# A Minibinder Against an Actinomycete 4'-Phosphopantetheinyl Transferase Domain

An arginine on one of the target's strands lies where the binder's first helix and its far end both meet the surface. Around it, the site mixes charged side chains with exposed backbone and nonpolar loop residues. The target is a 4'-phosphopantetheinyl transferase domain-containing protein from Actinomycetes, and the binder is a helical miniprotein of 83 residues.

Target sequence: MEPTAVDVRWHLGRTADEALADHARTVAGPDPSAAVAVGRLCPQCGSAAHGRPWVEVRDGYAARRLEVSLARSGPHVVTAVAGHPVGVDVEGVAAVEGGWDPALVLAPGERADSPLERARAWTRKEAVLKARGTGLATPMSTLVLAEVDWEDLPAPDGYVAALSTGAVATRISPAGRAAPSAAATRRTARPGPRR

Starting binder: MKEYTEAEAKQLAAKIYISLMPEMASKVNDEEQYKKDAKLVIKLLKKNGIESEYLERTNEAPETEEEKEELMKLIKEFLEKFW

The predicted pose of the binder on its target:
């Protein structure tokens, strides 16, 4: 398997963990003896009952971790598998609109004026945070979409979805990847004591 | 209490988590709205099976730093359920 691209799949009527296990098996290759294990690990409490998903593939005498992400919204599950950090998110447009708070989500200089734009802003930032392994405990308003890699994914009617590597963007993408002009992210730490 | 979608619950929980961070606490502009939202988050945690001695004895916004730290831990656990 050579592609640096992310393998993304959509599922219906499945739990996210079942969907991820099946997805990982298809990416692991044709060897019927390859074993795939899927689990969770909560970085807060160490529980295996919830938290960040992980996948391990044992292929004969070797075991390796795949980089994975998953999201669910309504009846939809989306899974992503890659050879590098990856995050994916899916959200209902109406659901995001129902709880929308621009101070929570938007960095200085960003705009989201329609329900669709709001859902896309949330979903893109969720995907970035998932790829970085930090989750919603990192304030979304400190994340500038124009400065990070993301892309919109095709999604079912009434939903939006996004994919991210979490990496810093090195160029501007005007369609499906760009936010309005970014304002500089305000950095908080500089004040070290002067001697 | 109204039925919250996962997206609405995540947004409200994240909002309160951020308001509880020490570096963000001085930026809370509407203390009464914060208290209302914190109470809603506590109810959401209970409804979603987050268990804690703290939650068993409170329905109010946290006052002390210990209460704030405990609520932050519980919100992180809740958000991880929606990973």
């Amino acid at each position: 398997m050579e592609p640096t691209a992310v393998d993304v799949r959509w599922h219906l009527g499945r739990t996210a963990d079942e969907a991820l296990a099946d997805h990982a098996r298809t990416v692991a290759g044709p060897d019927p003896s390859a074993a795939v294990a899927v689990g969770r690990l909560c970085p807060q409490c160490g529980s295996a009952a919830h938290g960040r998903p992980w996948v391990e593939v044992r292929d004969g005498y070797a075991a390796r971790r795949l980089e994975v992400s998953l999201a669910r919204s309504g009846p939809h599950v989306v899974t992503a598998v890659a050879g590098h950090p990856v995050g994916v998110d899916v959200e209902g447009v109406a659901a995001v609109e129902g709880g929308w708070d621009p101070a929570l989500v938007l960095a200085p200089g960003e705009r989201a004026d329609s329900p669709l734009e709001r859902a896309r802003a949330w979903t893109r930032k969720e995907a970035v945070l998932k790829a970085r392994g930090t989750g919603l405990a990192t304030p979304m308003s400190t994340l500038v979409l124009a400065e990070v890699d993301w892309e919109d994914l095709p999604a079912p009617d009434g939903y939006v979805a996004a994919l991210s590597t979490g990496a810093v963007a090195t160029r501007i993408s005007p369609a499906g990847r760009a936010a309005p002009s970014a304002a500089a992210t305000r950095r908080t730490a500089r004040p070290g004591p002067r001697r | 209490m109204k039925e919250y979608t996962e997206a609405e619950a995540k947004q409200l929980a994240a909002k309160i988590y951020i308001s509880l961070m020490p570096e963000m606490a001085s930026k809370v502009n509407d203390e009464e709205q914060y208290k209302k939202d914190a109470k809603l988050v506590i109810k959401l945690l209970k409804k979603n099976g987050i268990e804690s001695e703290y939650l068993e004895r409170t329905n109010e916004a946290p006052e002390t730093e210990e209460e704030k730290e405990e609520l932050m831990k519980l919100i992180k656990e809740f958000l991880e359920k929606f990973w």

All structures and outcomes here come from computational prediction of the interface, and none is measured. Each variant mutates the best binder so far, called the incumbent, and is compared with it.

## The start of helix 1 and the end of helix 5

The binder's Glu6 forms a salt bridge with that target arginine, Arg72. Does mutating glutamate 6 to arginine reduce affinity?

No, predicted affinity rises sharply, and this variant becomes the incumbent. Arg6 rests against Arg72 despite their like charges. The binder's Glu80 also gains a salt bridge to target Arg52, and its Trp83 reaches target Thr134, so the benefit may come from better seating of the binder's far end.

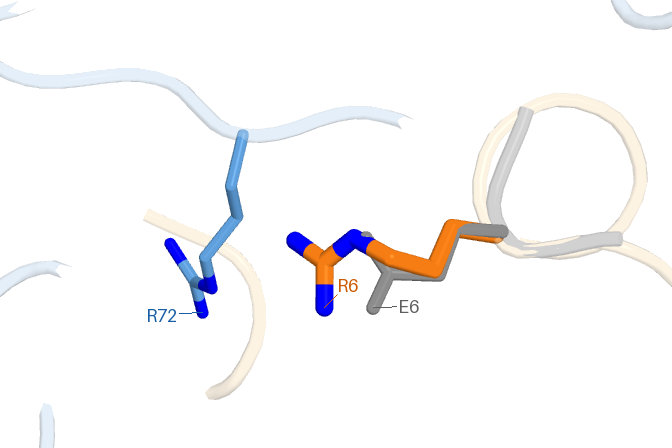
Glutamate 6 (gray) to arginine (orange), beside target Arg72 (blue). Here and below, any dashes link polar atoms that lie close in one sampled model; the description keeps to bonds found in a majority of the models.

Besides pairing with Arg52, the binder's Glu80 lies against target Cys42 and Pro43 and shares a backbone hydrogen bond with target Gly51. How does glutamate 80 to glutamine compare with the incumbent?

It falls short in predicted affinity. Gln80 keeps the loop contacts but loses Arg52. Since the two side chains are similar in size, the missing charge is the likely cause.

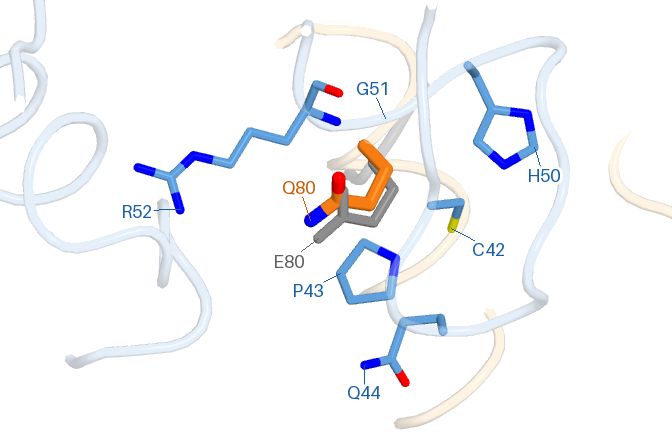
Glutamate 80 to glutamine, with target Cys42, Pro43, Gly51 and Arg52.

Which way does affinity shift when the same salt-bridging residue goes from glutamate 80 to leucine?

Downward, by prediction. Leu80 still meets target Cys42, Pro43 and Gly51, but nonpolar contact apparently cannot replace the pairing with Arg52.

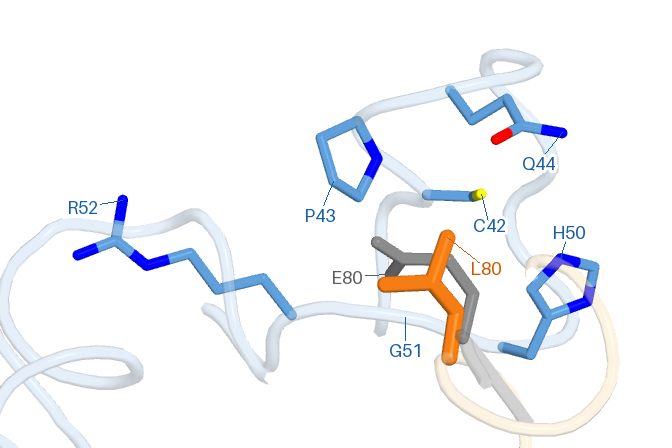
Glutamate 80 to leucine, with target Cys42, Pro43, Gly51 and Arg52.

## Along helix 1

The binder's Lys10 bridges target Glu91 and Glu126 and touches Leu136, while its Met21 rests on target Pro139. True or false: lysine 10 to arginine with methionine 21 to leucine strengthens binding.

False; modelled binding is much weaker. Arg10 keeps Glu126 and Leu136 but loses Glu91, Leu21 only grazes Pro139, and the binder's Trp83 leaves target Thr134 and Gly135. Either mutation could be responsible.

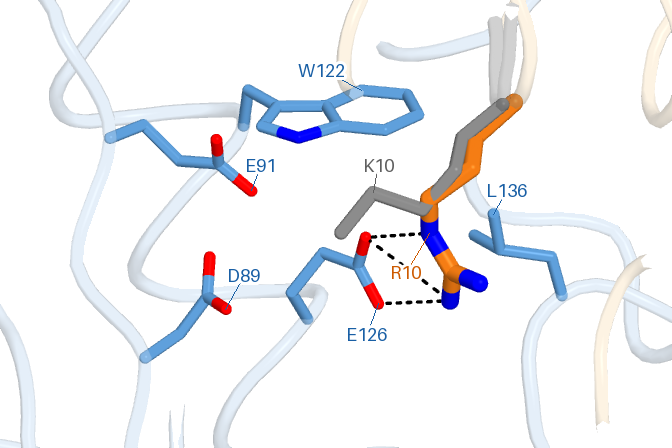
Lysine 10 to arginine, with target Glu91, Glu126 and Leu136.

The binder's Glu8 brushes target Ala95 and Gly98. Its Gln11 hydrogen-bonds to the backbone of target Val96 and touches Gly99 and Trp122. Do glutamate 8 to aspartate and glutamine 11 to tryptophan reduce affinity?

Yes, predicted affinity drops steeply, and no reliable bound arrangement emerges. An indole may be too bulky for the glutamine's place, although aspartate could also weaken the helix.

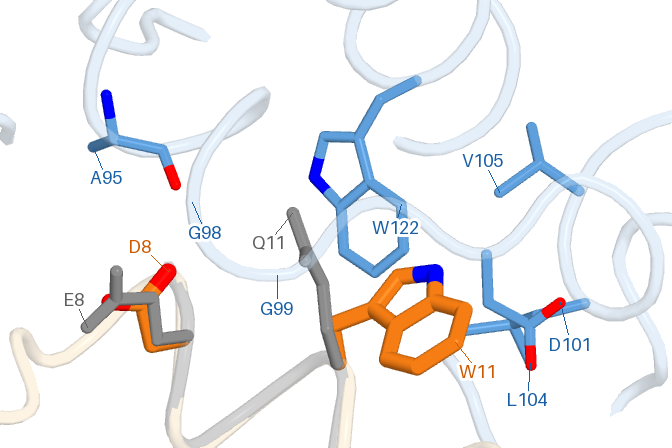
Glutamine 11 to tryptophan and glutamate 8 to aspartate, laid onto the earlier design's pose near target Ala95, Gly98, Gly99 and Trp122.

## Charged contacts and the interface rim

The binder's Phe82 makes only glancing contact with target Arg72. How does phenylalanine 82 to tyrosine measure up?

It trails the incumbent in predicted affinity. Tyr82 finds no consistent partner, and the binder's Ala14 loses target Leu136. The local contacts do not explain the decline.

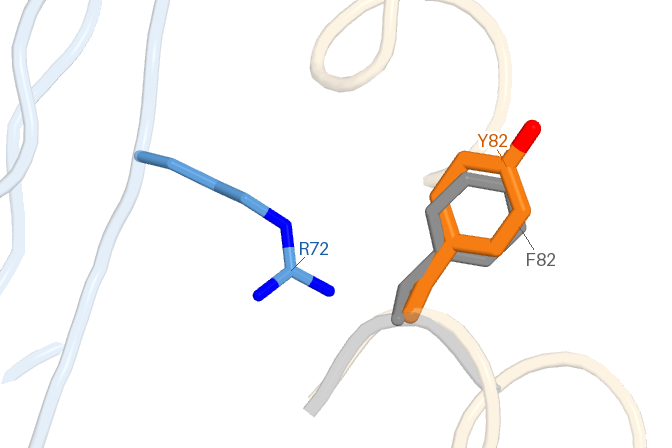
Phenylalanine 82 to tyrosine, near target Arg72.

The binder's Glu80 pairs with target Arg52. Predict the direction in which glutamate 80 to lysine shifts affinity.

Far downward, in the computation, and the binder cannot be placed with confidence. A positive charge facing Arg52 plausibly turns attraction into repulsion.

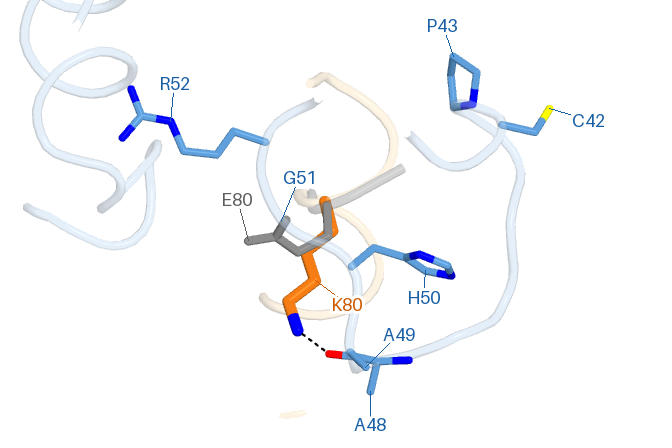
Glutamate 80 to lysine, with target Cys42, His50, Gly51 and Arg52.

The binder's Lys10 pairs with target Glu91 and Glu126. True or false: lysine 10 to glutamate strengthens binding.

False; predicted binding weakens. Glu10 still touches target Leu136 but brings a negative charge close to both glutamates, which probably repel it.

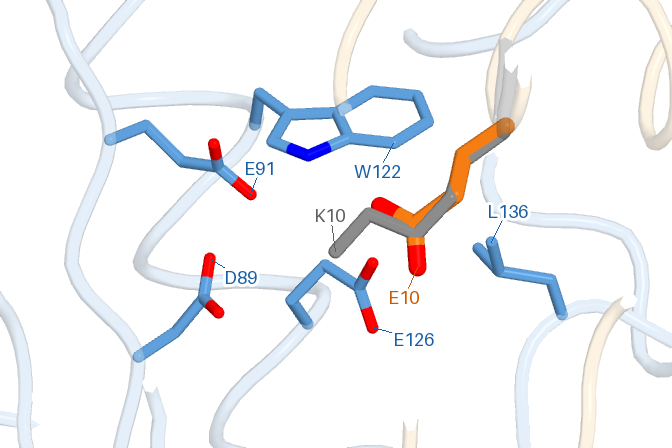
Lysine 10 to glutamate, with target Asp89, Glu91, Glu126 and Leu136.

The binder's Tyr17 lies on target Ala137, and its Phe82 skims target Arg72. Do tyrosine 17 to arginine and phenylalanine 82 to asparagine reduce affinity?

Yes, computed affinity decreases. Arg17 keeps Ala137 and adds a hydrogen bond to its backbone, while Asn82 stays peripheral. However, the salt bridges from binder Lys10 to target Glu91 and from binder Glu80 to target Arg52 disappear, which may outweigh the gain.

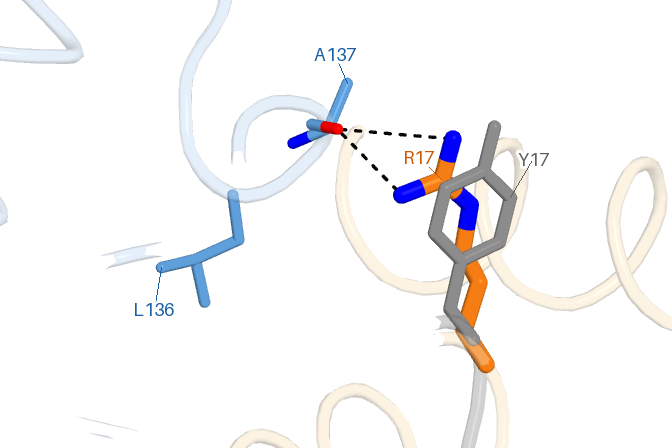
Tyrosine 17 to arginine, beside target Leu136 and Ala137.

The binder's Arg6 leans on target Arg72, and its Lys10 holds target Glu91 and Glu126. How does arginine 6 to lysine with lysine 10 to leucine compare with the incumbent?

It is expected to bind less well. Lys6 hydrogen-bonds to the backbone of Arg72, and Leu10 keeps only target Leu136. The lost salt bridges are a plausible cause, though the two mutations cannot be separated.

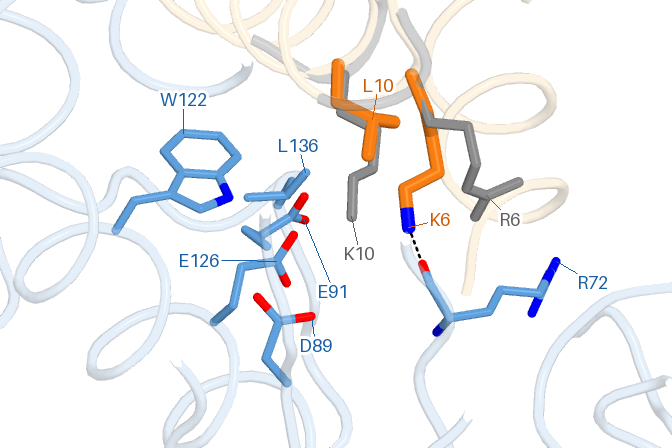
Lysine 10 to leucine and arginine 6 to lysine, with target Arg72, Glu91, Glu126 and Leu136.

The side chain of the binder's Glu80 spans target Cys42, Pro43 and Arg52. Which way does glutamate 80 to aspartate move affinity?

Sharply downward, by prediction. Asp80 retains Cys42 and the backbone bond to target Gly51 but reaches neither Pro43 nor Arg52. Taken with the glutamine variant, this suggests that the position needs both charge and length.

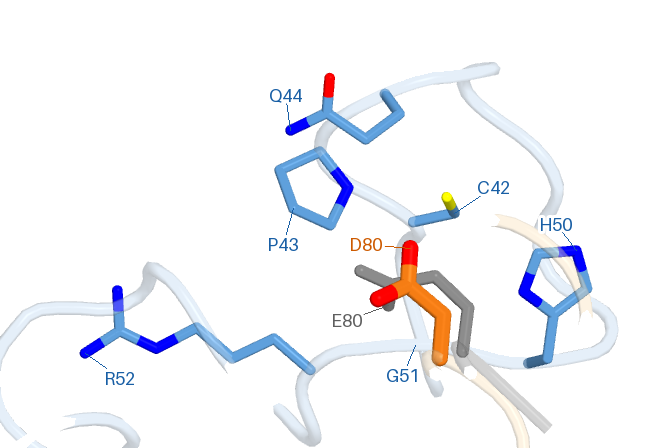
Glutamate 80 to aspartate, with target Cys42, Pro43, Gly51 and Arg52.

The binder's Lys15 forms a salt bridge with target Asp101. True or false: lysine 15 to phenylalanine strengthens binding.

False; predicted binding is far weaker. The ring settles among target Gly99, Trp100, Leu104, Val105 and Trp122, but the binder shifts, and its Arg6 and Ala7 leave target Arg72 and Ala95. The new nonpolar contacts seem not to repay the lost salt bridge and the displacement.

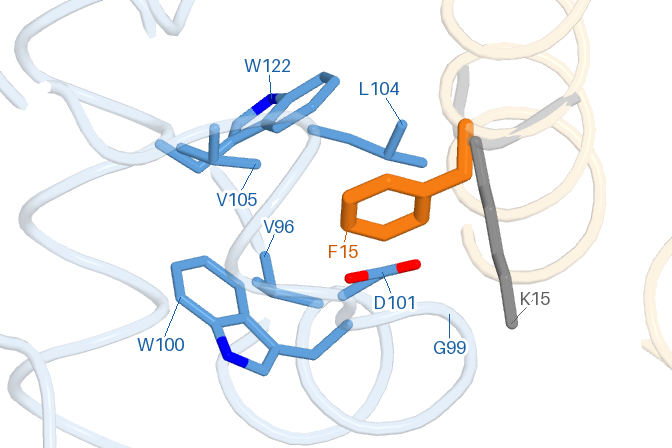
Lysine 15 to phenylalanine, with the old binder laid onto the new pose near target Trp100, Asp101, Leu104 and Trp122.

## The target's loops and the binder's tail

The binder's Ile18 touches target Pro139, and its Lys76 lies against target Gln44 and Ala137. Do isoleucine 18 to valine and lysine 76 to leucine reduce affinity?

No, predicted affinity increases, and both mutations join Arg6 in the new incumbent. Val18 and Leu76 keep the same partners, so the contacts alone do not explain the gain. Leucine may suit these uncharged neighbours better than lysine, but neither mutation is tested alone.

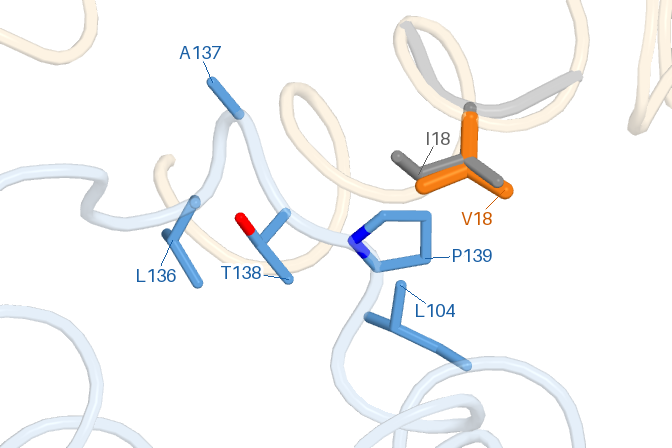
Isoleucine 18 to valine, with target Leu104, Leu136 and Pro139.

The binder's Tyr17 still covers target Ala137, with its Phe82 at the fringe of target Arg72. How does tyrosine 17 to valine with phenylalanine 82 to aspartate compare?

It falls below the incumbent in modelled affinity. Asp82 gains a salt bridge to Arg72, but Val17 loses Ala137 and hardly reaches target Leu136. The binder's Lys81 also loses its backbone hydrogen bond to Arg72. These losses may cost more than the new pairing provides.

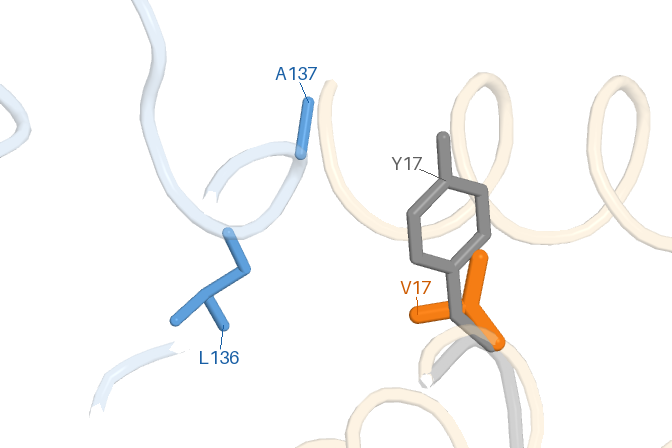
Tyrosine 17 to valine, beside target Leu136 and Ala137.

The binder's Val18 touches target Pro139. Its terminal Trp83 nestles among target Gly51, Arg52, Pro53, Lys130 and Gly133 through Gly135, with backbone hydrogen bonds to Arg40 and Arg72. Predict how valine 18 to isoleucine with tryptophan 83 to phenylalanine shifts affinity.

Steeply downward, according to the prediction. Ile18 keeps Pro139, whereas Phe83 merely grazes target Leu70 and Lys130. The smaller ring probably cannot fill the indole's pocket, although its share of the loss is not isolated.

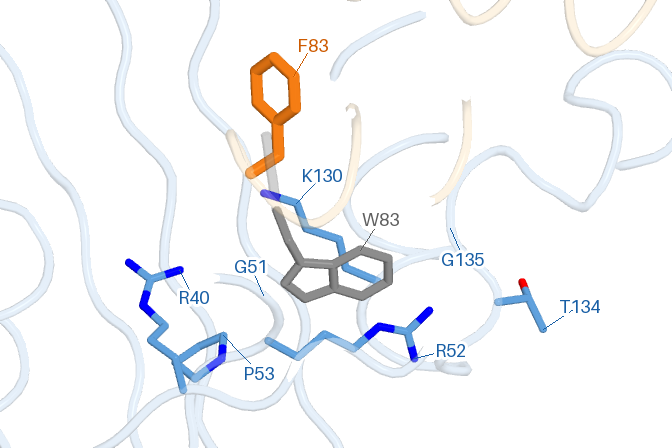
Tryptophan 83 to phenylalanine, with target Arg40, Arg52, Pro53, Lys130 and Thr134.

The binder's Gln11 now hydrogen-bonds to the target backbone at Val96, Gly99 and Trp100, and its Leu76 contacts target Gln44 and Ala137. True or false: glutamine 11 to phenylalanine with leucine 76 to serine strengthens binding.

False; computed binding is much weaker. Phe11 meets target Val96, Gly99, Leu104 and Trp122, but its ring cannot make those hydrogen bonds. Ser76 loses Ala137, and binder Lys15 parts from target Asp101. Both mutations may contribute.

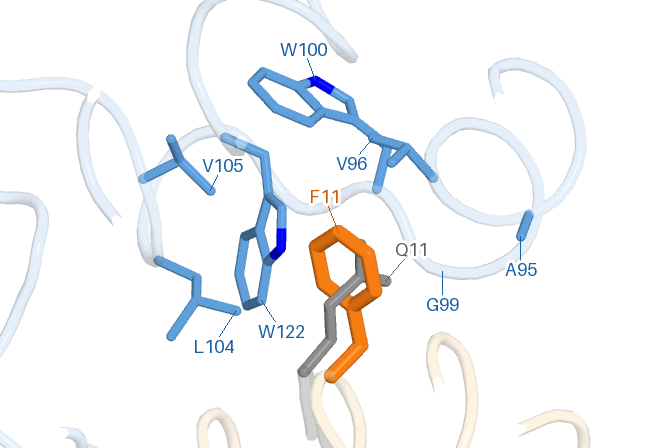
Glutamine 11 to phenylalanine, with target Val96, Gly99, Trp100 and Trp122.

Met21, in a binder loop, rests on target Pro139. Does methionine 21 to tryptophan reduce affinity?

Yes, predicted affinity falls greatly. Trp21 still touches Pro139, so the contacts offer no explanation. A slender, flexible side chain may simply fit more easily.

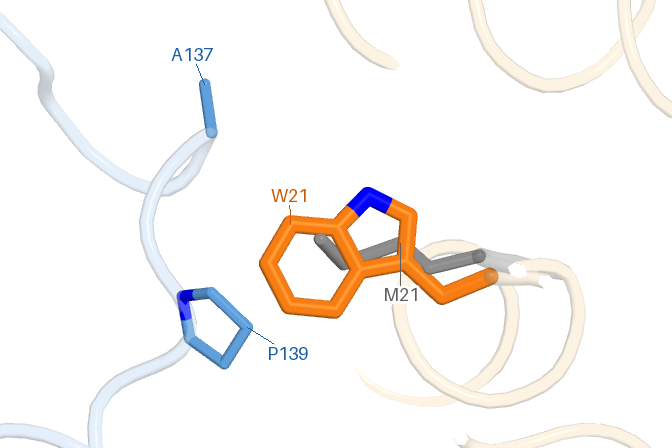
Methionine 21 to tryptophan, beside target Ala137 and Pro139.

With Val18 and Leu76 in place, the binder's Glu80 still pairs with target Arg52. How does glutamate 80 to lysine compare in this background?

It falls short of the incumbent in predicted affinity. This time a bound arrangement emerges, with Lys80 hydrogen-bonding to target Gln44 and lying against His50 and Gly51. These contacts apparently do not replace the salt bridge.

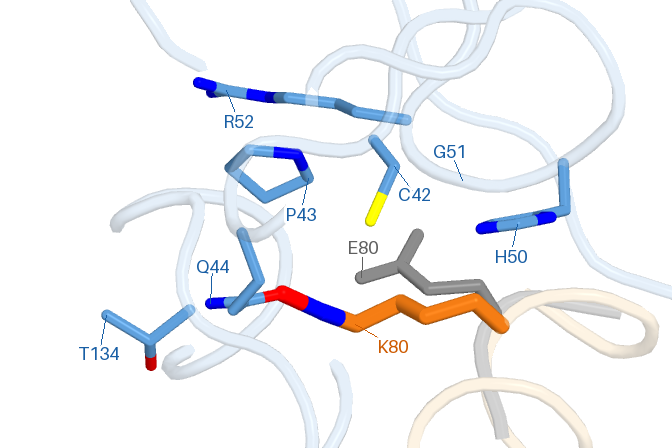
Glutamate 80 to lysine, with target Gln44, His50, Gly51 and Arg52.

## The whole interface

The best design carries glutamate 6 to arginine, isoleucine 18 to valine and lysine 76 to leucine. Its interface is modelled with confidence, and it is predicted to bind far better than the starting binder.

Final binder: MKEYTRAEAKQLAAKIYVSLMPEMASKVNDEEQYKKDAKLVIKLLKKNGIESEYLERTNEAPETEEEKEELMKLILEFLEKFW

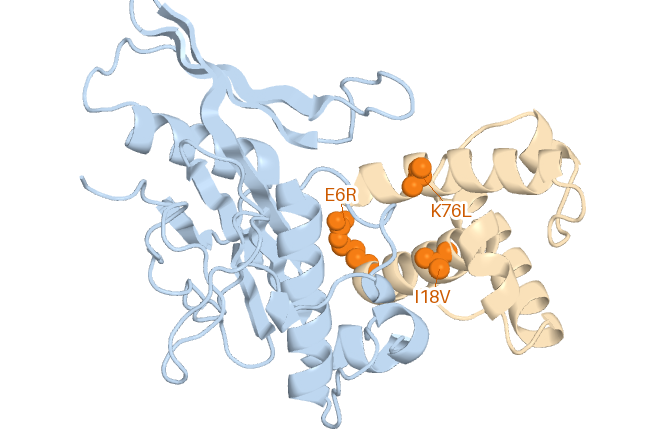
The final complex, with the target pale blue, the binder pale orange and the side chains that differ from the start as orange spheres.

On the binder's helix 1, the predictions favor arginine over glutamate at position 6, lysine at 10 for target Glu91 and Glu126, glutamine at 11 for the target's exposed backbone, and lysine at 15 for target Asp101. At the binder's far end, they favor glutamate at 80, long enough to reach target Arg52, and tryptophan at 83 to fill the adjoining pocket. The binder's Tyr17, Val18, Met21 and Leu76 supply largely nonpolar cover for target Ala137 and Pro139, and phenylalanine is preferred at binder position 82. The preferences at 11, 17, 18, 76 and 83 rest on paired mutations and are less certain.

The predictions disfavor shortening, neutralizing or reversing the acid at position 80, placing an acid at 10, and introducing large aromatic rings at 15, 21 and probably 11. They also caution against judging a mutation by the contact it adds, since a new hydrogen bond, salt bridge or nonpolar patch here often comes with losses elsewhere.